Biochemist: The target is a GGDEF domain-containing protein from Campylobacterota.

Target sequence: MAREGLHFNEKQIKIASKMIDKLETTLDILYYFLEHKKDQTFVIVLISAKDIDLCDLLKKEKRDTDMLFKINKEDDLYAVICQKTKVEGGYRFAERLLRKILLSNGHSVYSVALEIRTTKYSIKEAVLRLIDTYFQAKSENKEGEIVFRSLY

Starting minibinder: SSKLLSLLKNALDQLKRKAHKYDPDFVEHQKSRLEDAIERVEKREAEGYDYDDDDDDEDLAQFAQLLQKALNQ

Here is the predicted structure of the unmutated complex.
């Protein structure tokens, strides 16, 4: 059941605002080409984990075309934008990250991903849906589970 | 000049050379972002204080590289 509206507490509003600020510049470019070129679907992965240098792991595991953003240090929260990637590629990437995190003794892994196939939704709307999915996954204790969504 | 500054200036040069291929609003928006970023980085380097180790510098480098690759398609 979809939630009516987005209900963020004060901390969550700060995180969402920072995520919009950090991703907006990149997403403007990706949205422009999504409108003007074929096969420009991309995925945003939002991930956190404890007891691991997640930033270092993400830098090693991402492709050269992937873009890494540090969203919030206190929660060890990162975003990775995977260009020209669809649901299957995005899911495989998230699964590889989860495996690597666990092998490195990381834990409390929360990962969500959003496939963006359309510019029908504003950048702000897309980012808010992604971070809301992350907050929901944490509140429901979906540790070690990859939550994947698509925007048509 | 720093590696970041070179990336930003190269992206701006390519944007200016290829501006006719893209919507004017898109070009002006990205040009403004690049010019603002260049100004901030140059001011910081002129002051000789914090030069890198800033997460924002990594974000700017990724932006410049993304834009350059996109303009060359």
């Amino acid at each position: 059941m979809a939630r009516e509206g987005l209900h963020f507490n004060e901390k969550q509003i700060k995180i969402a605002s920072k995520m919009i600020d950090k991703l907006e510049t990149t997403l403007d470019i990706l949205y422009y080409f999504l409108e003007h070129k074929k096969d420009q679907t991309f995925v945003i992965v939002l991930i956190s984990a404890k007891d691991i240098d997640l930033c270092d792991l993400l830098k090693k595991e991402k492709r050269d075309t992937d873009m890494l953003f540090k969203i919030n240090k206190e929660d060890d929260l990162y975003a990775v934008i995977c260009q020209k990637t669809k649901v299957e590629g995005g899911y495989r990437f998230a699964e590889r990250l989860l495996r690597k995190i666990l092998l490195s003794n990381g834990h409390s892994v929360y990962s969500v991903a959003l496939e963006i196939r359309t510019t029908k939704y504003s950048i702000k709307e897309a980012v808010l849906r992604l971070i809301d999915t992350y907050f929901q996954a944490k509140s429901e204790n979906k540790e070690g589970e990859i939550v994947f969504r698509s925007l048509y | 000049s720093s590696k970041l500054l070179s990336l930003l200036k190269n992206a701006l040069d390519q944007l200016k050379r290829k501006a006719h291929k893209y919507d004017p609003d898109f070009v002006e928006h990205q040009k403004s972002r690049l010019e603002d970023a260049i100004e901030r980085v140059e001011k910081r380097e002129a002051e000789g204080y914090d030069y890198d180790d800033d997460d924002d510098d990594e974000d700017l480098a990724q932006f410049a590289q993304l834009l350059q690759k996109a303009l060359n398609q």

The structures are predictions, and computation rather than measurement decides whether an edit strengthens, weakens or maintains binding.

What does A70R do?

Structural biologist: Computed binding goes up. In the binder's third helix, Ala70 only rests against the target's Phe33. Arginine keeps that contact and hydrogen bonds to the target's Gln40 and Gln83. Its length and polar tip probably help by reaching partners that alanine cannot. This design becomes the reference.

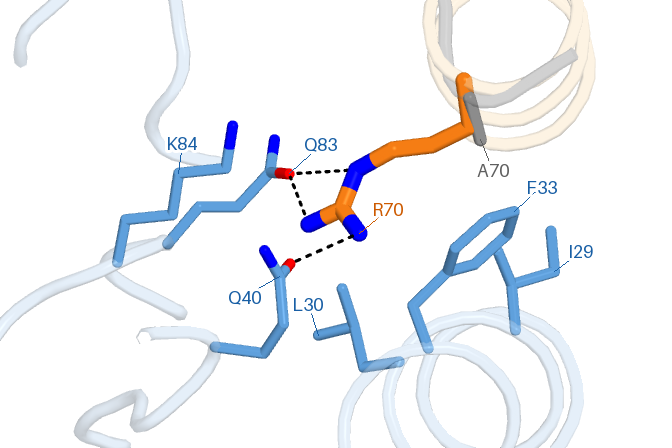
A70R near the target's Phe33, Gln40 and Gln83, with the old side chain gray, the new one orange and target residues blue. In every panel, a dashed line is a polar contact in that particular model; the text follows the consensus of the predictions, so the two can differ.

Biochemist: What about D23E, in a binder loop?

Structural biologist: Computed binding holds steady. Both residues lie against the target's Tyr32 and hydrogen bond to it through the backbone. Glutamate loses a hydrogen bond to the target's His36, apparently at little cost. The reference keeps Asp23.

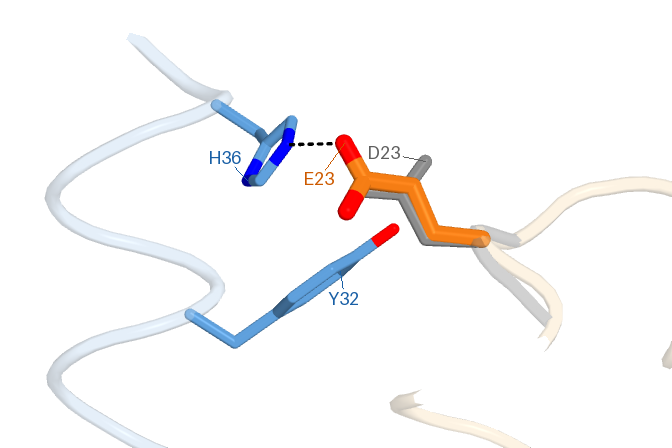
D23E beside the target's Tyr32 and His36.

Biochemist: And F26M with R33H, in the second helix?

Structural biologist: Computed binding goes down, so neither is kept. Methionine still meets the target's Tyr32, but without an aromatic ring. Histidine retains contact with the target's Thr25 while losing arginine's salt bridge to Asp28. The binder's Asp23 also lets go of the target's His36. Either edit could be responsible.

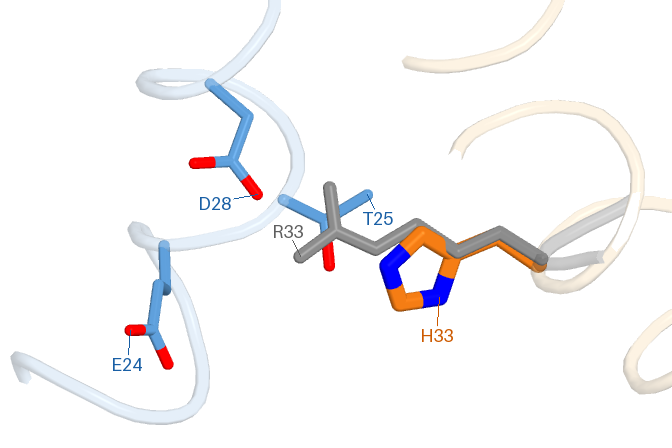
R33H near the target's Glu24, Thr25 and Asp28.

Biochemist: How do Q62F and L66M fare in the third helix?

Structural biologist: Computed binding goes down sharply, and both are discarded. Gln62 sits against the target's Met67 and hydrogen bonds to the backbone of Leu68, on a strand. Phenylalanine's ring cannot make that bond and hardly reaches either residue. Met66 preserves leucine's contacts with the target's Thr26, Ile29, Leu30 and Met67. That casts suspicion on Q62F, though the edits aren't separated.

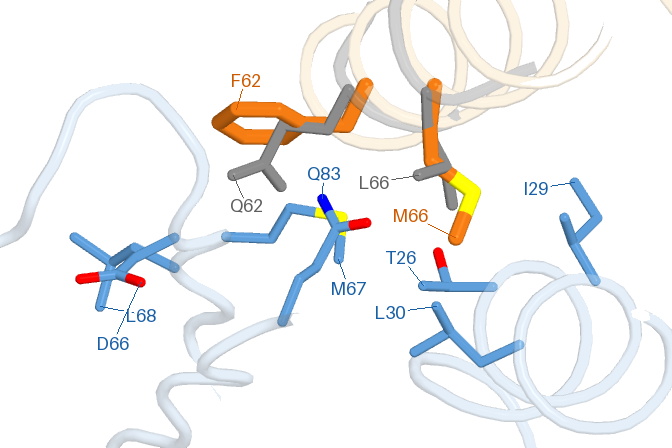
Q62F and L66M among the target's Thr26, Ile29, Leu30, Met67 and Leu68.

Biochemist: What happens with R33W?

Structural biologist: There is no real change in computed binding. Tryptophan stays against the target's Thr25 and gives up the Asp28 salt bridge, while the binder's Phe26 gains contact with the target's Ile29. The bridge looks dispensable, which makes F26M the likelier cause of the earlier drop, without proving it. Arg33 stays.

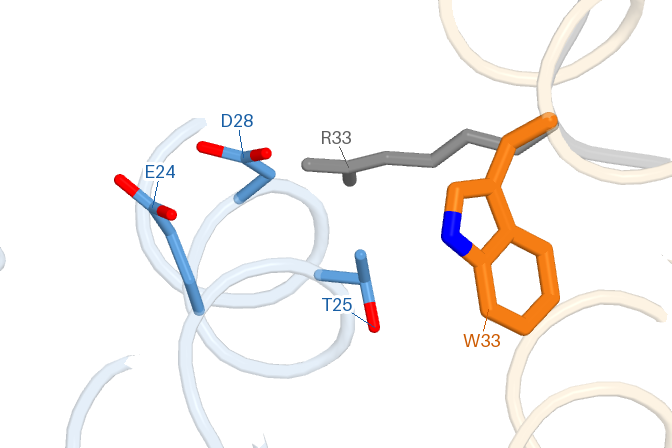
R33W near the target's Glu24, Thr25 and Asp28.

Biochemist: Suppose we combine F63L and L66A?

Structural biologist: Computed binding goes down a long way, and the reference stands. Leu63 touches the target's Thr25 and Ile29, as phenylalanine does. Ala66, however, reaches only the target's Met67, abandoning Thr26, Ile29 and Leu30. A lone methyl group probably leaves this largely hydrophobic patch poorly covered.

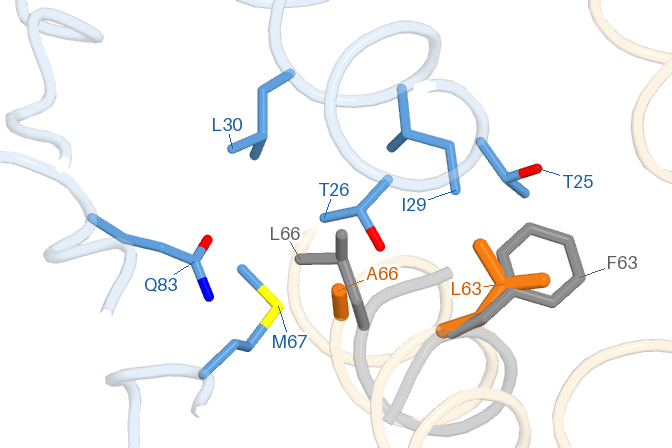
F63L and L66A facing the target's Thr25, Thr26, Ile29, Leu30 and Met67.

Biochemist: And F63L alone?

Structural biologist: Computed binding is about level with the reference, which keeps Phe63. Leucine maintains the contacts with the target's Thr25 and Ile29, so a ring seems unnecessary here. This points to L66A as the main source of the pair's loss.

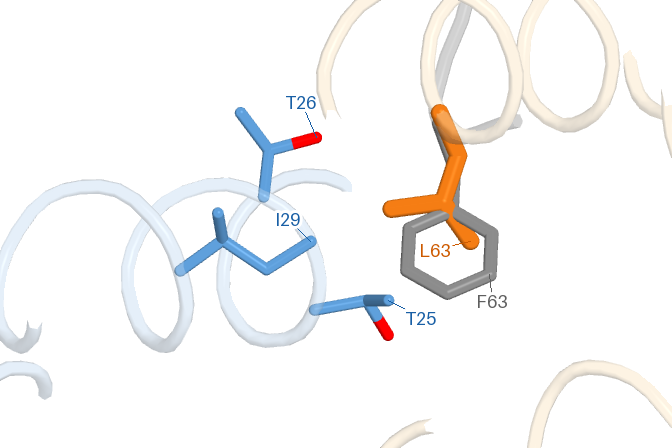
F63L near the target's Thr25, Thr26 and Ile29.

Biochemist: What does F63Y give?

Structural biologist: It leaves computed binding much as it was. Tyrosine covers the same target residues, Thr25 and Ile29, and its hydroxyl finds no hydrogen-bond partner on the target. The edit isn't adopted.

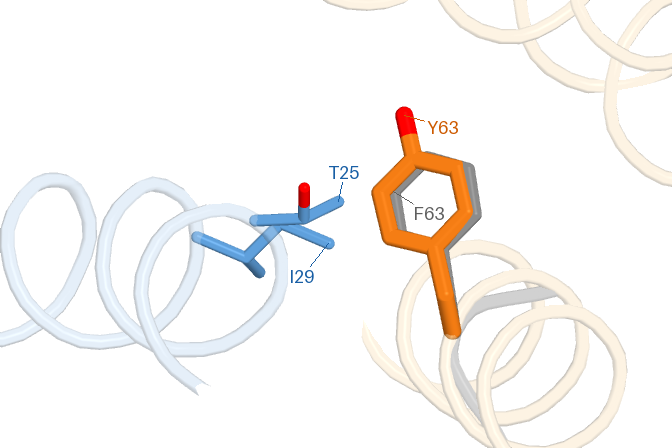
F63Y beside the target's Thr25 and Ile29.

Biochemist: How about H29R with D55S?

Structural biologist: Computed binding goes up. In the binder's second helix, His29 only grazes the target's Asp28, whereas the longer, positively charged arginine forms a salt bridge with it. In the third helix, Ser55 trades aspartate's salt bridge with the target's Lys70 for a hydrogen bond to Lys22. The binder's Phe26 also picks up the target's Ile29. Either edit, or both, could supply the gain. They join A70R in the new reference.

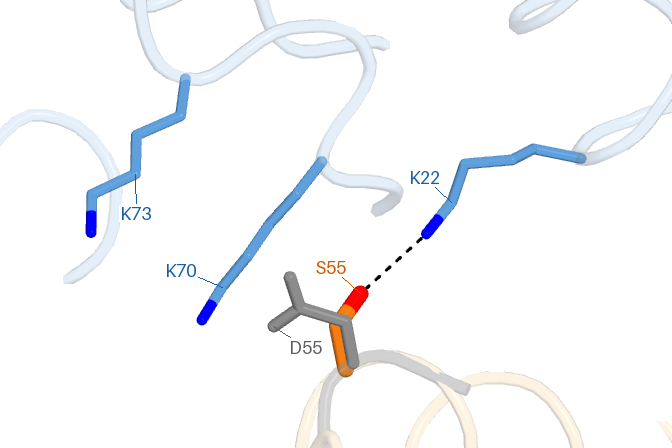
D55S near the target's Lys22, Lys70 and Lys73.

Biochemist: What does F63Y do on this background?

Structural biologist: Again computed binding is essentially unchanged. Here Phe63 touches only the target's Ile29, and tyrosine adds Thr25. The extra contact brings no evident benefit, so phenylalanine remains.

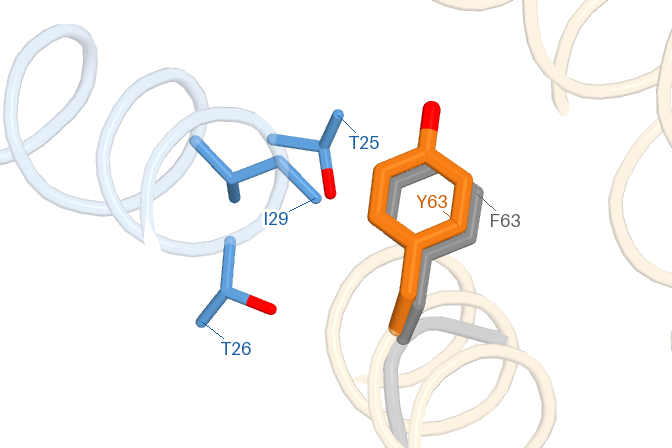
F63Y near the target's Thr25, Thr26 and Ile29.

Biochemist: And D23E on this reference?

Structural biologist: Computed binding stays put, and so does the reference. The contacts with the target's Tyr32 persist, and this time glutamate gains the hydrogen bond to His36. Since neither losing nor gaining that bond moves the outcome, it is probably marginal.

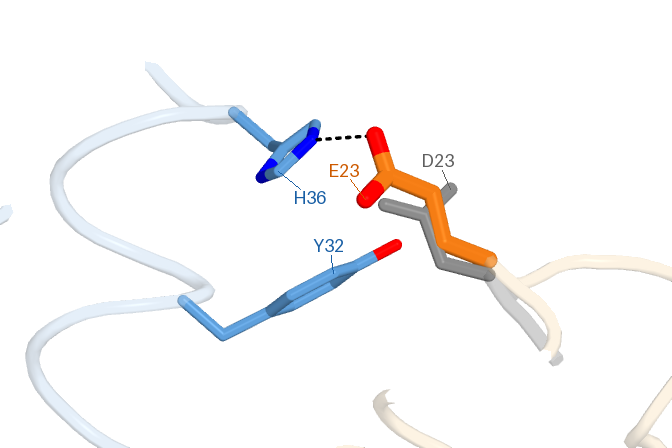
D23E alongside the target's Tyr32 and His36.

Biochemist: What if D23E comes with E35R?

Structural biologist: The pair makes no appreciable difference to computed binding and is set aside. Glu23 again touches the target's Tyr32 and bonds to His36. Position 35, in the binder's second helix, has no consistent target contact with either residue, which may be why reversing its charge is tolerated.

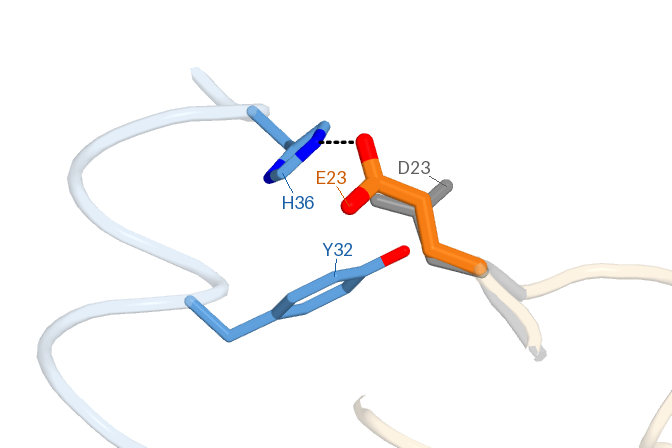
D23E, from the design with E35R, near the target's Tyr32 and His36.

Biochemist: And D23E with E45D?

Structural biologist: Computed binding is about the same, and neither carries forward. Glu23 behaves as before. Farther along the binder's second helix, E45D shortens an acidic side chain, and neither form engages the target reliably.

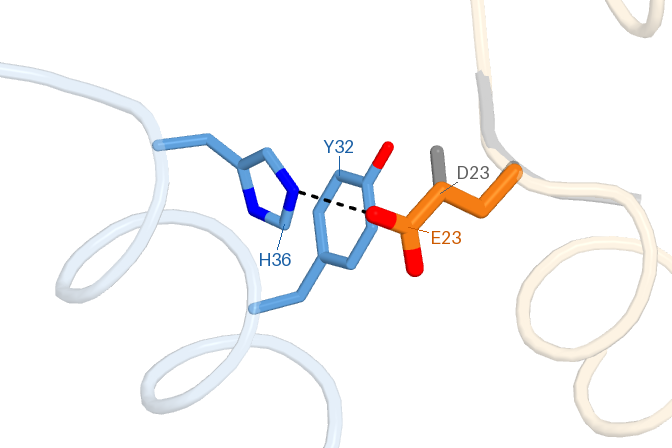
D23E, from the design with E45D, near the target's Tyr32 and His36.

Biochemist: What comes of D23N and R33K together?

Structural biologist: Computed binding is maintained. Neutral asparagine keeps the packing and backbone hydrogen bond with the target's Tyr32, suggesting that position 23 needs no charge. Lysine, positive like arginine, preserves the contact with the target's Thr25 and the salt bridge to Asp28. The reference is unchanged.

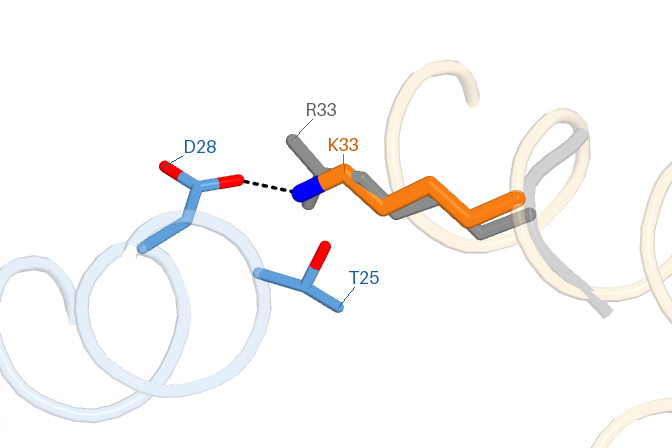
R33K beside the target's Thr25 and Asp28.

Biochemist: What about D25G?

Structural biologist: Computed binding hardly moves. The binder's Asp25, early in the second helix, makes no lasting contact with the target, and neither does glycine. Glycine can destabilize a helix, but no cost shows in this outcome. Aspartate is retained.

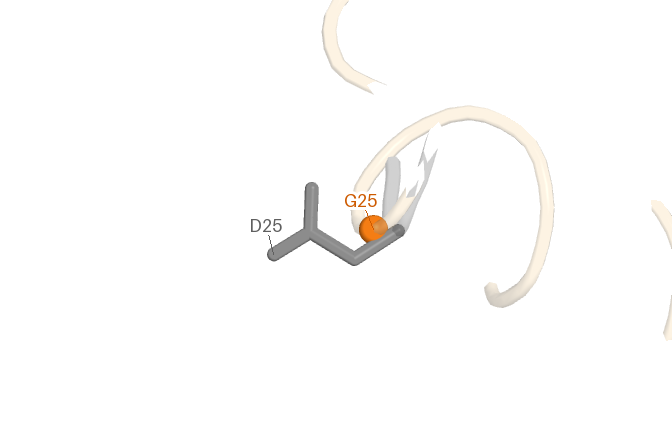
D25G, with no target residue close enough to be drawn.

Biochemist: How does F26R with L66I turn out?

Structural biologist: Computed binding goes down steeply, and both are dropped. Phe26 lies against the target's Ile29 and Tyr32, but arginine leaves them for Asp28, Tyr31 and a salt bridge with Glu35. The binder's loop loosens too, with Tyr22 losing the target's Phe33 and Asp23 losing Tyr32. Meanwhile Ile66, which branches closer to the backbone than leucine, keeps the target's Met67 but loses Ile29 and Leu30. New salt bridges, including one from the binder's Arg29 to the target's Glu24, apparently cannot replace the hydrophobic packing. The blame can't be divided between the edits.

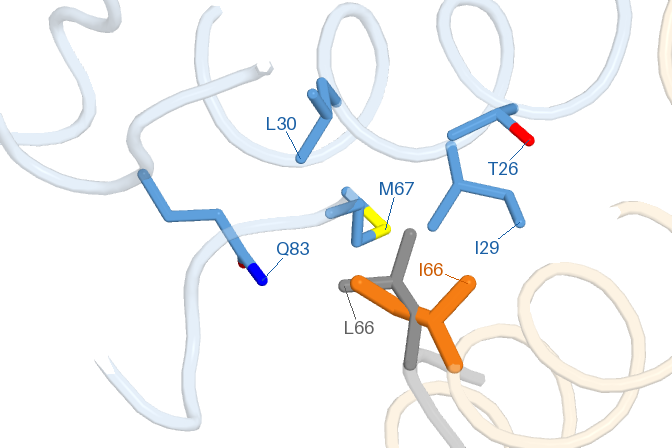
L66I near the target's Thr26, Ile29, Leu30 and Met67.

Biochemist: And R33I with R70H?

Structural biologist: Computed binding comes out roughly even. Ile33 keeps the target's Thr25 and loses Asp28. His70 retains the target's Phe33 and the hydrogen bond to Gln83, but not the one to Gln40. New contacts may compensate, as the binder's Phe26 reaches the target's Phe33 and its Gln73 bonds to the target's Lys37. Both arginines stay in the reference.

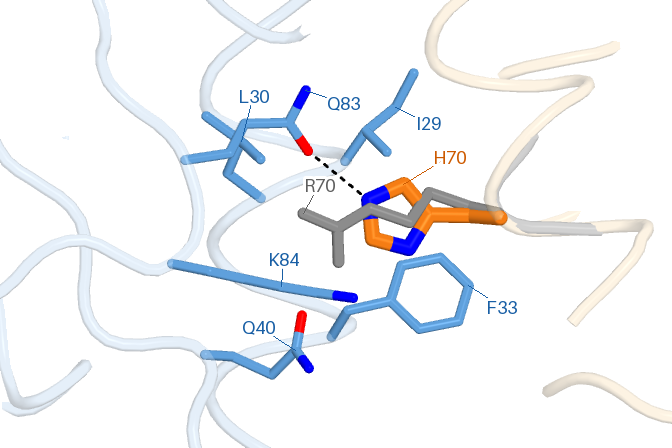
R70H near the target's Phe33, Gln40 and Gln83.

Biochemist: What does L67E do?

Structural biologist: Computed binding goes down. Leu67, in the binder's third helix, nestles against the target's Ile29, which glutamate scarcely contacts. A charged carboxylate is probably a poor match for that nonpolar surface, so leucine stays.

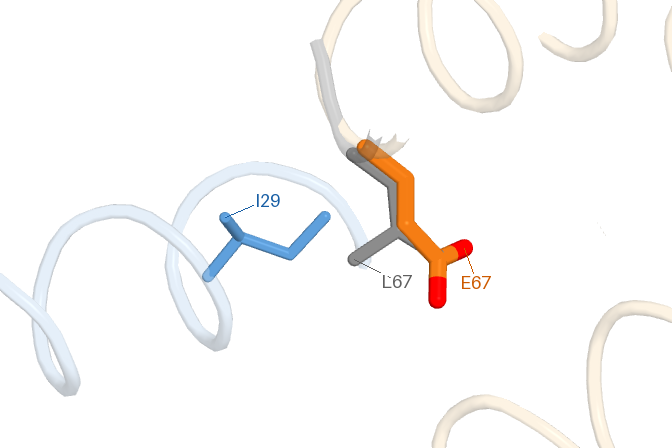
L67E beside the target's Ile29.

Biochemist: Which design is best overall?

Structural biologist: The one carrying A70R, H29R and D55S. Its computed binding is above that of the starting design, and its interface is predicted with confidence.

Final sequence: SSKLLSLLKNALDQLKRKAHKYDPDFVERQKSRLEDAIERVEKREAEGYDYDDDSDDEDLAQFAQLLQKRLNQ

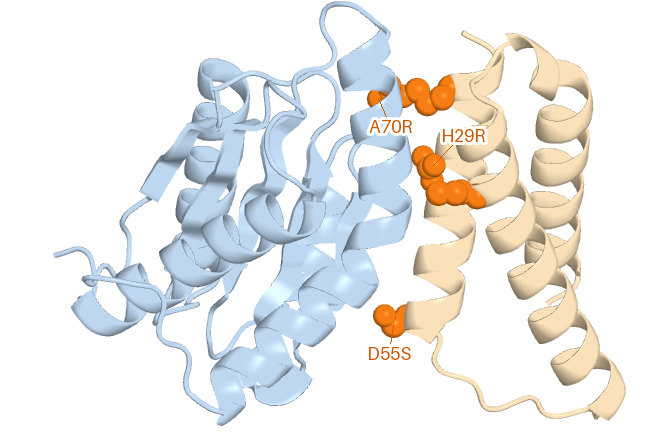
The whole final complex, with the target pale blue, the binder pale orange and side chains that differ from the start as orange spheres.

Biochemist: So what does this target want from a binder?

Structural biologist: The predictions favor hydrophobic coverage of the target's helix around Ile29, Leu30, Tyr32 and Phe33, together with Met67 on the nearby strand. The binder provides it with Leu66, Leu67, Phe26 and, from the loop, Tyr22, which was never varied. Binder position 63 accepts phenylalanine, leucine or tyrosine.

Around that core, they favor polar side chains that reach a partner. The binder's Arg70, bonding to the target's Gln40 and Gln83, is the clearest case, though histidine is tolerated alongside R33I. Arg29 and Ser55 are favored as a pair, facing the target's Asp28 and Lys22 respectively. The binder's Gln62 looks worth keeping for its bond to the backbone of the target's Leu68. Its Glu58 and Asp59, also unvaried, form salt bridges with the target's Lys59 and Lys22.

Binder positions 23 and 33 take several side chains, and the edits at 25, 35 and 45 make little difference. The predictions argue against glutamate at binder position 67 and alanine at 66. With less certainty, because these edits came only in pairs, they also discourage phenylalanine at 62, isoleucine at 66, and methionine or arginine in place of Phe26.